# Mutating a nanobody against an Actinomycetes HTH gntR-type domain-containing protein

Target, the HTH gntR-type protein (possibly one domain of it): MVEWTGRFAYKQVADDLRRRIAAGEFAETGQLPSLAQLQEKYGATVTVARAAINQLKADGLAVSHQGKGAFLTPNAGRAAQLADPAAAVTELREEVEKLRSEVGDLRRRVAVLEGD

Starting nanobody, numbered sequentially along the chain: DVQLVESGGGLVQPGGSLRLSCAASGRTFSIYITGWFRQAPGKAREFVVAINRNGFTHDAVSLEGRFTISRDNAKNTVYLQINSLRPEDTAVYYCASRRPSEGYSVLDESHWDYWGQGTLVTVSS

A model of the two together, with the target as the first chain:
């Protein structure tokens, strides 16, 4: 089986890293794997590994520190969890329900104040 | 060889706040990732939040940031500040600690080496 890897590989690596960030797999160091470790784990070229890290930086999940690698931002775990479509839908549904309840309460209080 | 003792649990009203403590003894607490799990009646134990040696934290997004972990190196103690308490936060809260390791999910309780006995938090309805 021949697999087409170059054009989608960095997105697949970034997606897996995002899942691992959401699961707290890097919580002990707050640091993403080195480019060498990414190449070994994913069978990726250095170009693909770097592109994956750059995607995570563009997403706001990581920042580079020259000579020390890529580090997670303080909110990376929450951001990665919210970027999961299923988790994002659940969170939005809960927020909408809370807001609907608050609007309902406010409407009842206003109705009392305005009417009889 | 690491022993964890939770305290600070109790009965609180909805909307209230509570601070739990996890005191560690034995080995140096500062080299371990430390976190909190909770188990509500009839449910599986679930991850709440963790903190590493350098102060980096990871929390469960479903808890909406109401749970804040901190540590006091002088006392070898980790705290869990719980704000805006809700009836569904009623659970036994466990402190746990894990030796440094690579790439293990904090969500998987089987990867945590040391556990306290738990402290009960009850939020009245």
């Amino acid at each position: 089986m021949v697999e087409w890897t170059g054009r989608f590989a960095y997105k697949q690596v970034a997606d897996d890293l995002r899942r691992r960030i959401a699961a707290g797999e890097f919580a002990e160091t707050g640091q993403l794997p080195s480019l060498a470790q990414l190449q070994e784990k994913y069978g990726a070229t250095v170009t693909v590994a770097r592109a994956a890290i750059n995607q995570l930086k563009a997403d706001g999940l990581a920042v580079s520190h020259q000579g020390k690698g890529a580090f997670l931002t303080p909110n990376a775990g929450r951001a990665a969890q919210l970027a999961d479509p299923a988790a994002a839908v659940t969170e939005l549904r809960e927020e909408v329900e809370k807001l609907r309840s608050e609007v309902g309460d406010l409407r009842r209080r206003v109705a009392v104040l305005e009417g009889d | 060889d690491v022993q964890l003792v939770e305290s600070g649990g109790g009965l609180v009203q909805p909307g209230g706040s509570l601070r739990l403590s996890c005191a560690a003894s034995g080995r140096t607490f500062s080299i371990y990732i430390t976190g909190w799990f909770r188990q509500a009646p009839g449910k599986a134990r679930e991850f709440v939040v963790a903190i590493n040696r350098n102060g980096f934290t990871h929390d469960a997004v479903s808890l909406e940031g109401r749970f804040t972990i901190s540590r006091d190196n002088a006392k070898n103690t980790v705290y869990l500040q719980i704000n805006s308490l809700r009836p569904e936060d009623t659970a036994v809260y466990y402190c746990a600690s894990r030796r440094p390791s690579e790439g293990y999910s904090v969500l998987d309780e089987s990867h945590w080496d040391y556990w306290g006995q738990g402290t009960l938090v009850t939020v009245s309805s």

All structures and binding changes were predicted computationally, and none was confirmed by measurement.

## 1. Y104K

With Y104K in CDR3, the nanobody was predicted to bind more tightly than the starting design, and this variant became the reference, the design to beat. Tyrosine and lysine both only grazed target G24 and E25, so the contacts did not explain the gain.

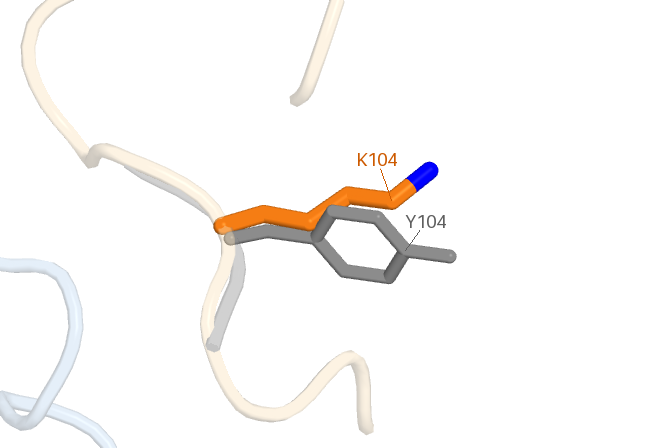
Y104K, with the old side chain gray and the new one orange; target residues, otherwise blue, are too distant to be drawn. Throughout, dashed lines are the polar contacts of just the one model drawn; the text follows the consensus of the predictions, so the two can differ.

## 2. H58F

Predicted affinity decreased with H58F in CDR2, so histidine stayed. It had hydrogen-bonded to the backbone of target A22 while resting against A22, G24 and G77. Phenylalanine kept that packing and added A27, but its ring could not form the hydrogen bond. Binder V106 also lost its backbone bond to target A23. Extra nonpolar contact apparently did not repay the lost bonds.

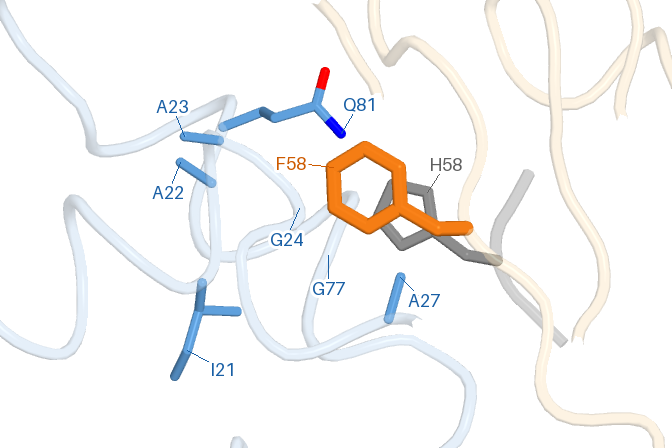
H58F among target residues including A22, G24, A27 and G77.

## 3. N52E

The CDR2 variant N52E was predicted to bind far more weakly and was discarded. Asparagine had hydrogen-bonded to the backbone of target A27 and E28, whereas the variant could not be placed reliably on the target. Glutamate is longer, lacks the amide's hydrogen-bond donor and would bring negative charge close to E28, any of which might have contributed.

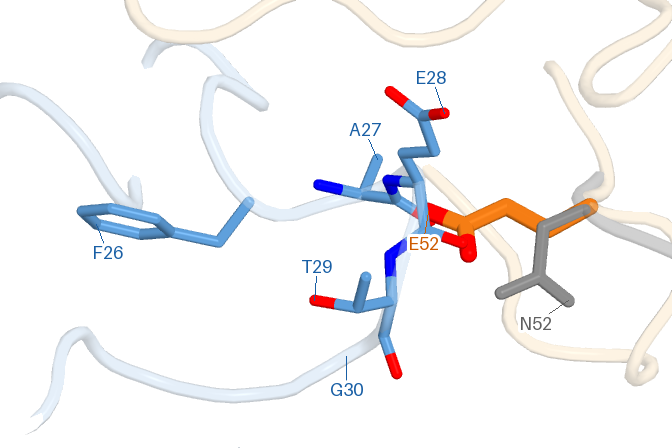
N52E laid onto the earlier design's pose, beside target F26 through G30.

## 4. G103D

G103D in CDR3 caused a large decrease in predicted affinity and was not kept. Glycine had made a backbone-to-backbone hydrogen bond with target E25. Aspartate instead formed a salt bridge with target R20 and lay against F26, while binder S105 lost its packing against target A23. Adding a side chain may have rearranged the loop at a cost that even a new salt bridge could not cover.

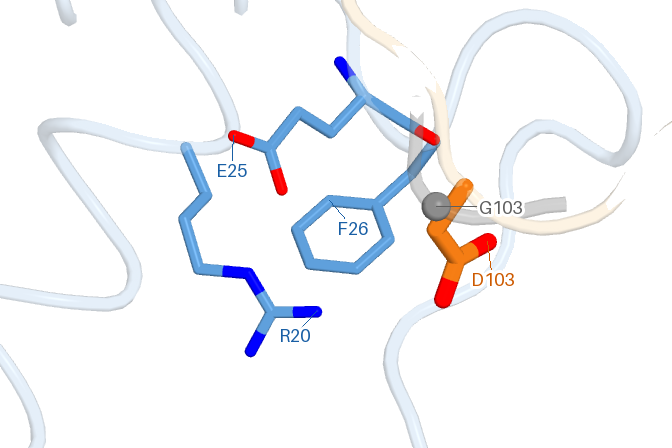
G103D with target R20, E25 and F26.

## 5. V106Y

The nanobody was predicted to bind much more weakly with V106Y in CDR3, leaving the reference unchanged. Valine had sat against target G24, with its backbone hydrogen-bonded to that of A23. No dependable binding arrangement emerged for tyrosine. Its ring was plausibly too large for a place where the two backbones came so close.

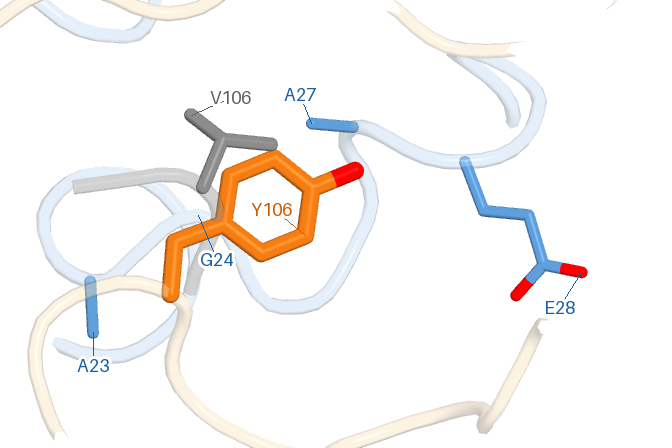
V106Y with target A23, G24, A27 and E28.

## 6. L107F

Predicted affinity increased with L107F in CDR3, which joined Y104K in the reference. Both side chains leaned on target A23, and the differences lay elsewhere. Binder H58 gained a hydrogen bond to target Q81 and binder S101 gained one to target E28, while binder S105 lost its packing against A23. The larger ring may have shifted how the nanobody sat.

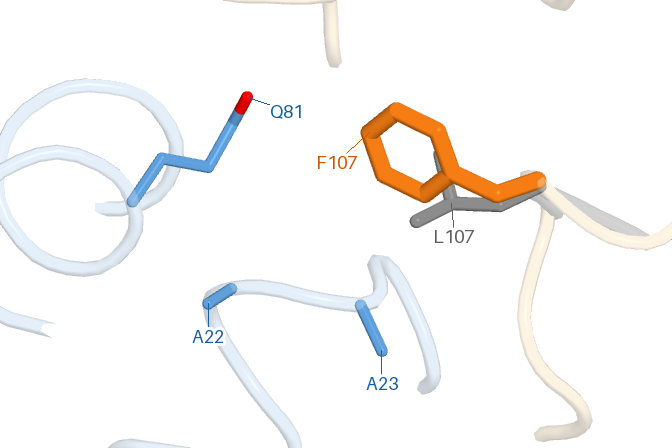
L107F near target A22, A23 and Q81, with the old binder laid onto the new pose.

## 7. S105A

S105A, also in CDR3, was predicted to bind more weakly and was dropped. Serine had hydrogen-bonded to the backbone of target A23, which alanine merely touched. Because the mutation removed only the hydroxyl, that bond was the likely source of serine's advantage.

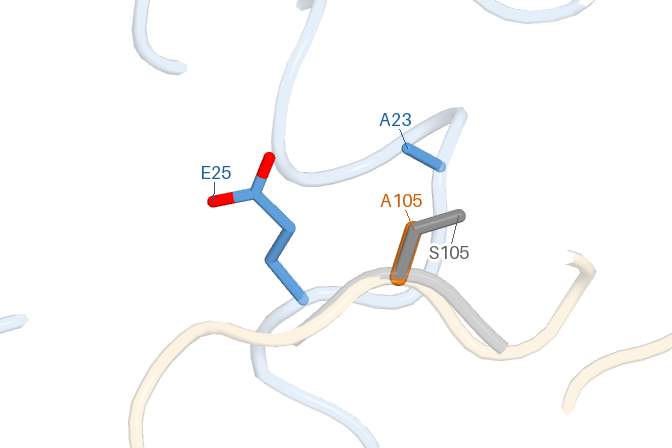
S105A beside target A23 and E25, with the old binder laid onto the new pose.

## 8. R98D

Reversing a CDR3 charge with R98D decreased predicted affinity, so arginine was retained. It had formed a salt bridge with target E28, whereas aspartate made no lasting contact with the target. A short, negative side chain was presumably a poor match for this acidic spot.

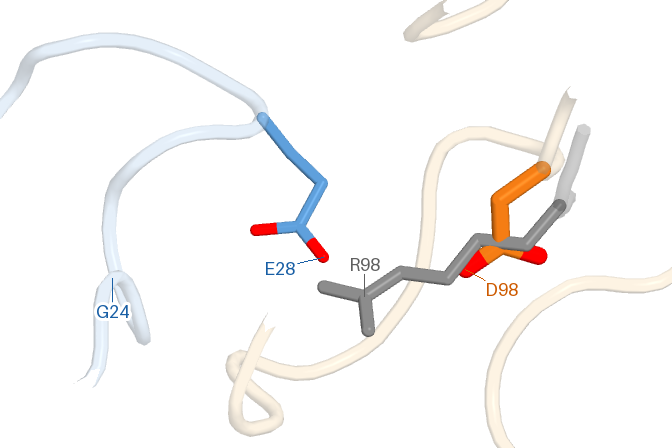
R98D with target G24 and E28.

## 9. H58T

Predicted affinity fell sharply with H58T in CDR2, and the reference stood. Histidine had hydrogen-bonded to target Q81 and the A22 backbone while fitting against A22, G24 and G77. The variant's position on the target was uncertain, but threonine was probably too short to span these partners. Together with H58F, this suggested that the site favored both a ring and hydrogen-bonding atoms.

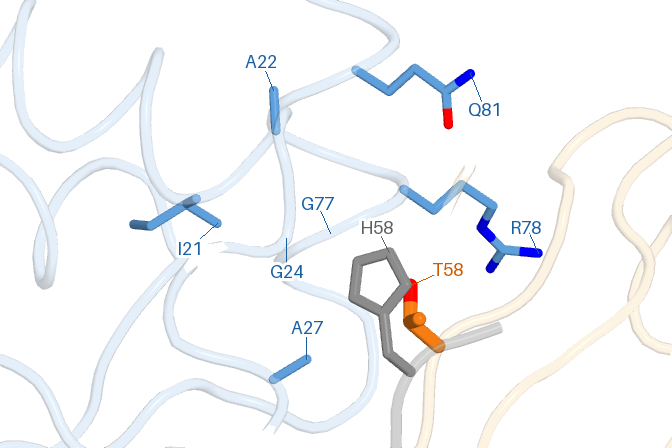
H58T among target residues including A22, G24, G77 and Q81.

## 10. S105Q

The CDR3 variant S105Q was predicted to bind far more weakly and was set aside. Serine had bonded to the target's A23 backbone, but glutamine yielded no trustworthy model of the complex. Although glutamine can also donate hydrogen bonds, its extra length may not have fitted so near the target.

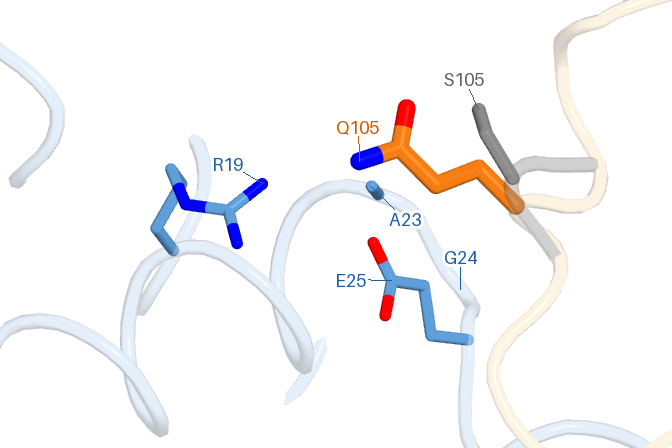
S105Q laid onto the earlier design's pose, with target R19, A23, G24 and E25.

## 11. Y32K

With Y32K in CDR1, the nanobody was predicted to bind more tightly, and the mutation was carried forward alongside Y104K and L107F. Tyrosine had made no consistent contact, whereas lysine settled against target E28. A flexible, positive side chain likely suited that acidic neighbor, although no salt bridge was seen in the model.

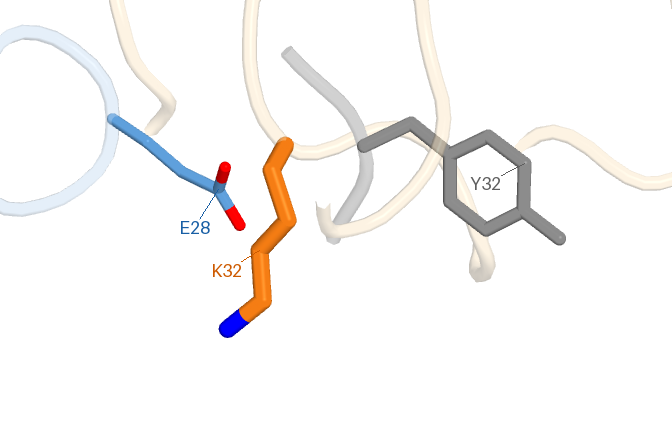
Y32K beside target E28.

## 12. S101T

S101T in CDR3 left predicted affinity about the same, so serine stayed. In both the reference and the variant, this residue hydrogen-bonded to target E28 through its own backbone. That probably explained why an added methyl group mattered so little.

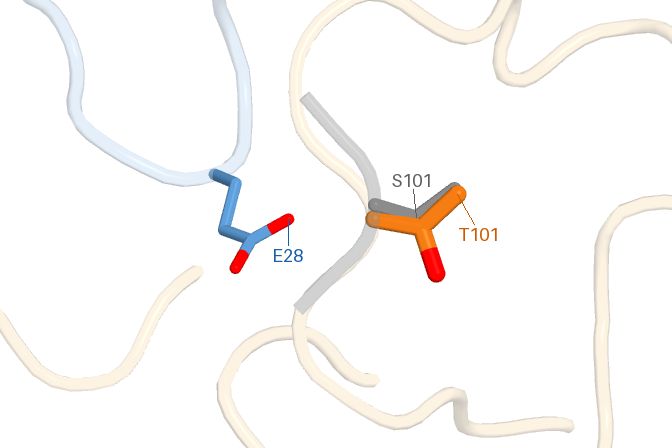
S101T with target E28.

## 13. D59T

The CDR2 mutation D59T decreased predicted affinity and was not adopted. Threonine preserved the hydrogen bond from the binder's backbone to target Q81 but lost aspartate's salt bridge with target R78. A neutral hydroxyl appeared to be an inadequate substitute for negative charge.

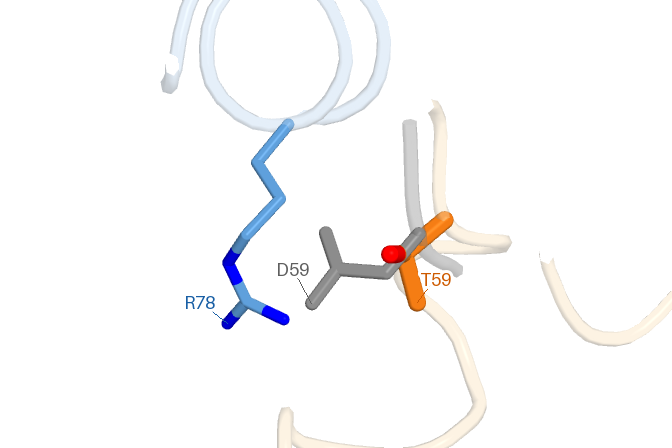
D59T beside target R78.

## 14. D59V

At the same position, D59V was predicted to bind more weakly, and aspartate remained. The backbone bond to target Q81 again survived while the R78 salt bridge disappeared, and binder framework residue V61 also lost contact with R78. Polar and nonpolar replacements of similar shape had now both fallen short, pointing to charge as the important property.

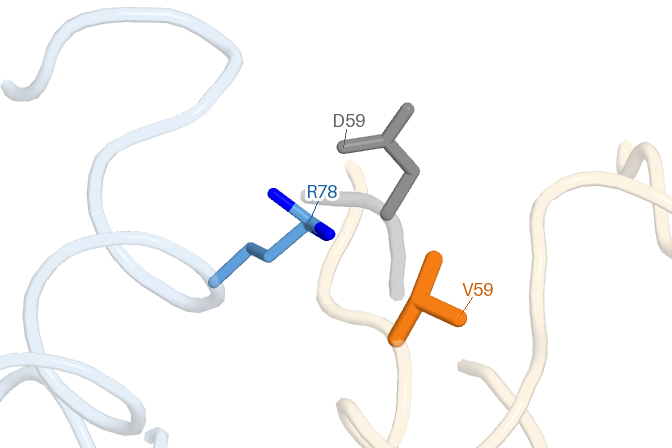
D59V beside target R78.

## 15. F56Y

The F56Y variant in CDR2 was predicted to bind about as tightly as the reference, which was kept. Either ring lay against target A27, G30 and L72. This largely nonpolar patch seemed to accept the shared aromatic ring while gaining nothing from a hydroxyl.

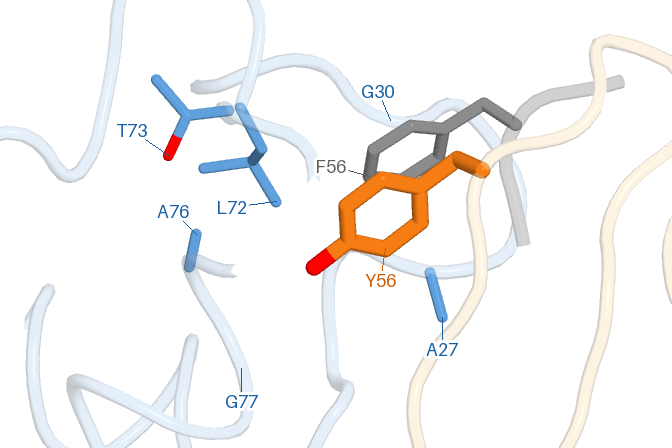
F56Y with target residues including A27, G30 and L72.

## 16. F107L

Predicted affinity was essentially unchanged when F107L restored the original CDR3 residue, and the reference kept phenylalanine. Leucine still touched target A23, although binder H58 lost its hydrogen bond to target Q81. Reversal thus failed to undo the earlier gain. Phenylalanine's advantage was either uncertain or dependent on the surrounding sequence, which now included Y32K.

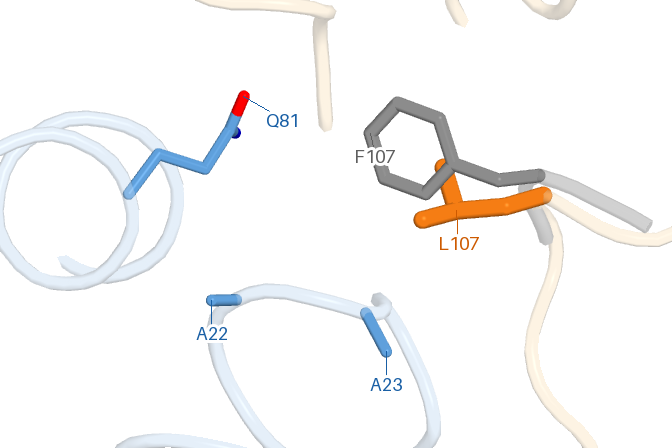
F107L near target A22, A23 and Q81.

## 17. S105K

A large decrease in predicted affinity followed S105K in CDR3, and the variant was rejected. Lysine rested against target A23 without serine's hydrogen bond to its backbone. Alanine had cost less than either glutamine or lysine, suggesting that losing the hydroxyl carried one penalty and adding length carried another.

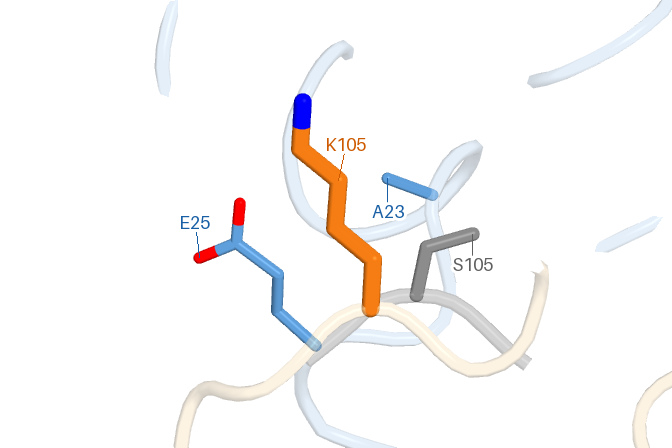
S105K with target A23 and E25.

## 18. K104N

K104N in CDR3 made little difference to predicted affinity, so lysine was retained. Like lysine, asparagine only brushed target G24 and E25. Positive charge therefore seemed unnecessary here, and the gain from Y104K may have come from removing tyrosine. Binder G103 also lost its backbone bond to target E25 without evident cost, suggesting that the G103D penalty involved more than that bond.

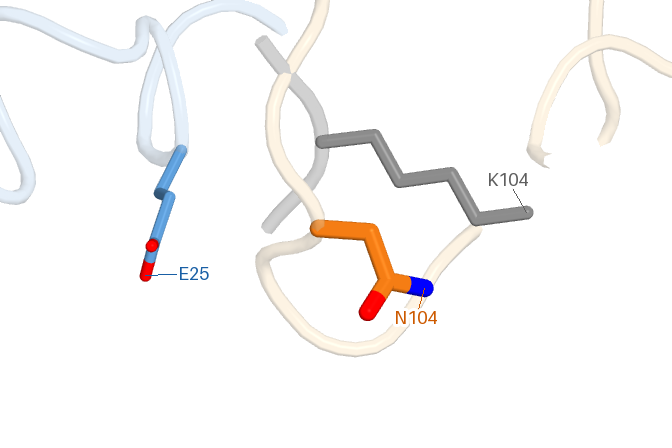
K104N beside target E25.

## What the predictions favored

The best design combined Y32K, Y104K and L107F and was predicted to bind far more tightly than the starting nanobody, with moderate confidence in the modelled interface.

Its sequence: DVQLVESGGGLVQPGGSLRLSCAASGRTFSIKITGWFRQAPGKAREFVVAINRNGFTHDAVSLEGRFTISRDNAKNTVYLQINSLRPEDTAVYYCASRRPSEGKSVFDESHWDYWGQGTLVTVSS

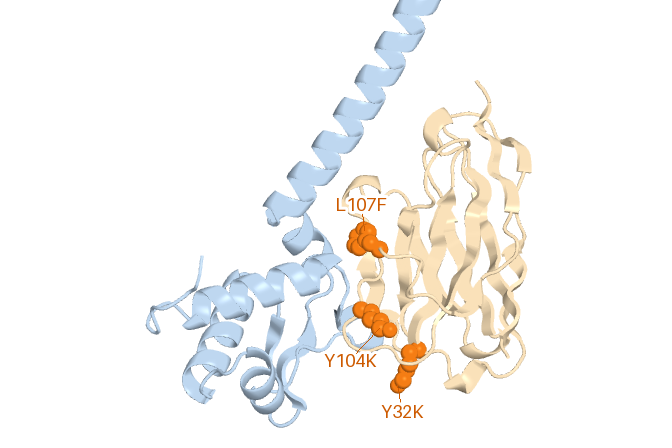
The final complex, with the target pale blue, the binder pale orange and the side chains that differ from the start as orange spheres.

The predictions favored a binder that fitted closely against the target's backbone from A22 to E28. On the nanobody, this meant a short amide at N52, a hydrogen-bonding ring at H58, a small hydroxyl side chain at S105, a compact side chain at V106 and glycine at 103.

Charge preferences were local. Binder D59 was favored as an acid opposite target R78, with binder V61 lying against target R78, Q81 and L82. Near target E28, the predictions preferred the binder's positive K32 and R98, although the R98 salt bridge was not among the final model's contacts.

Other binder positions were more forgiving, accepting phenylalanine or tyrosine at 56, serine or threonine at 101, lysine or asparagine at 104 and, in the final sequence, phenylalanine or leucine at 107. The predictions argued against acids at 52, 98 and 103, neutral residues at 59, loss of the ring or its polarity at 58, loss of the hydroxyl at 105, and long or bulky side chains at 105 and 106.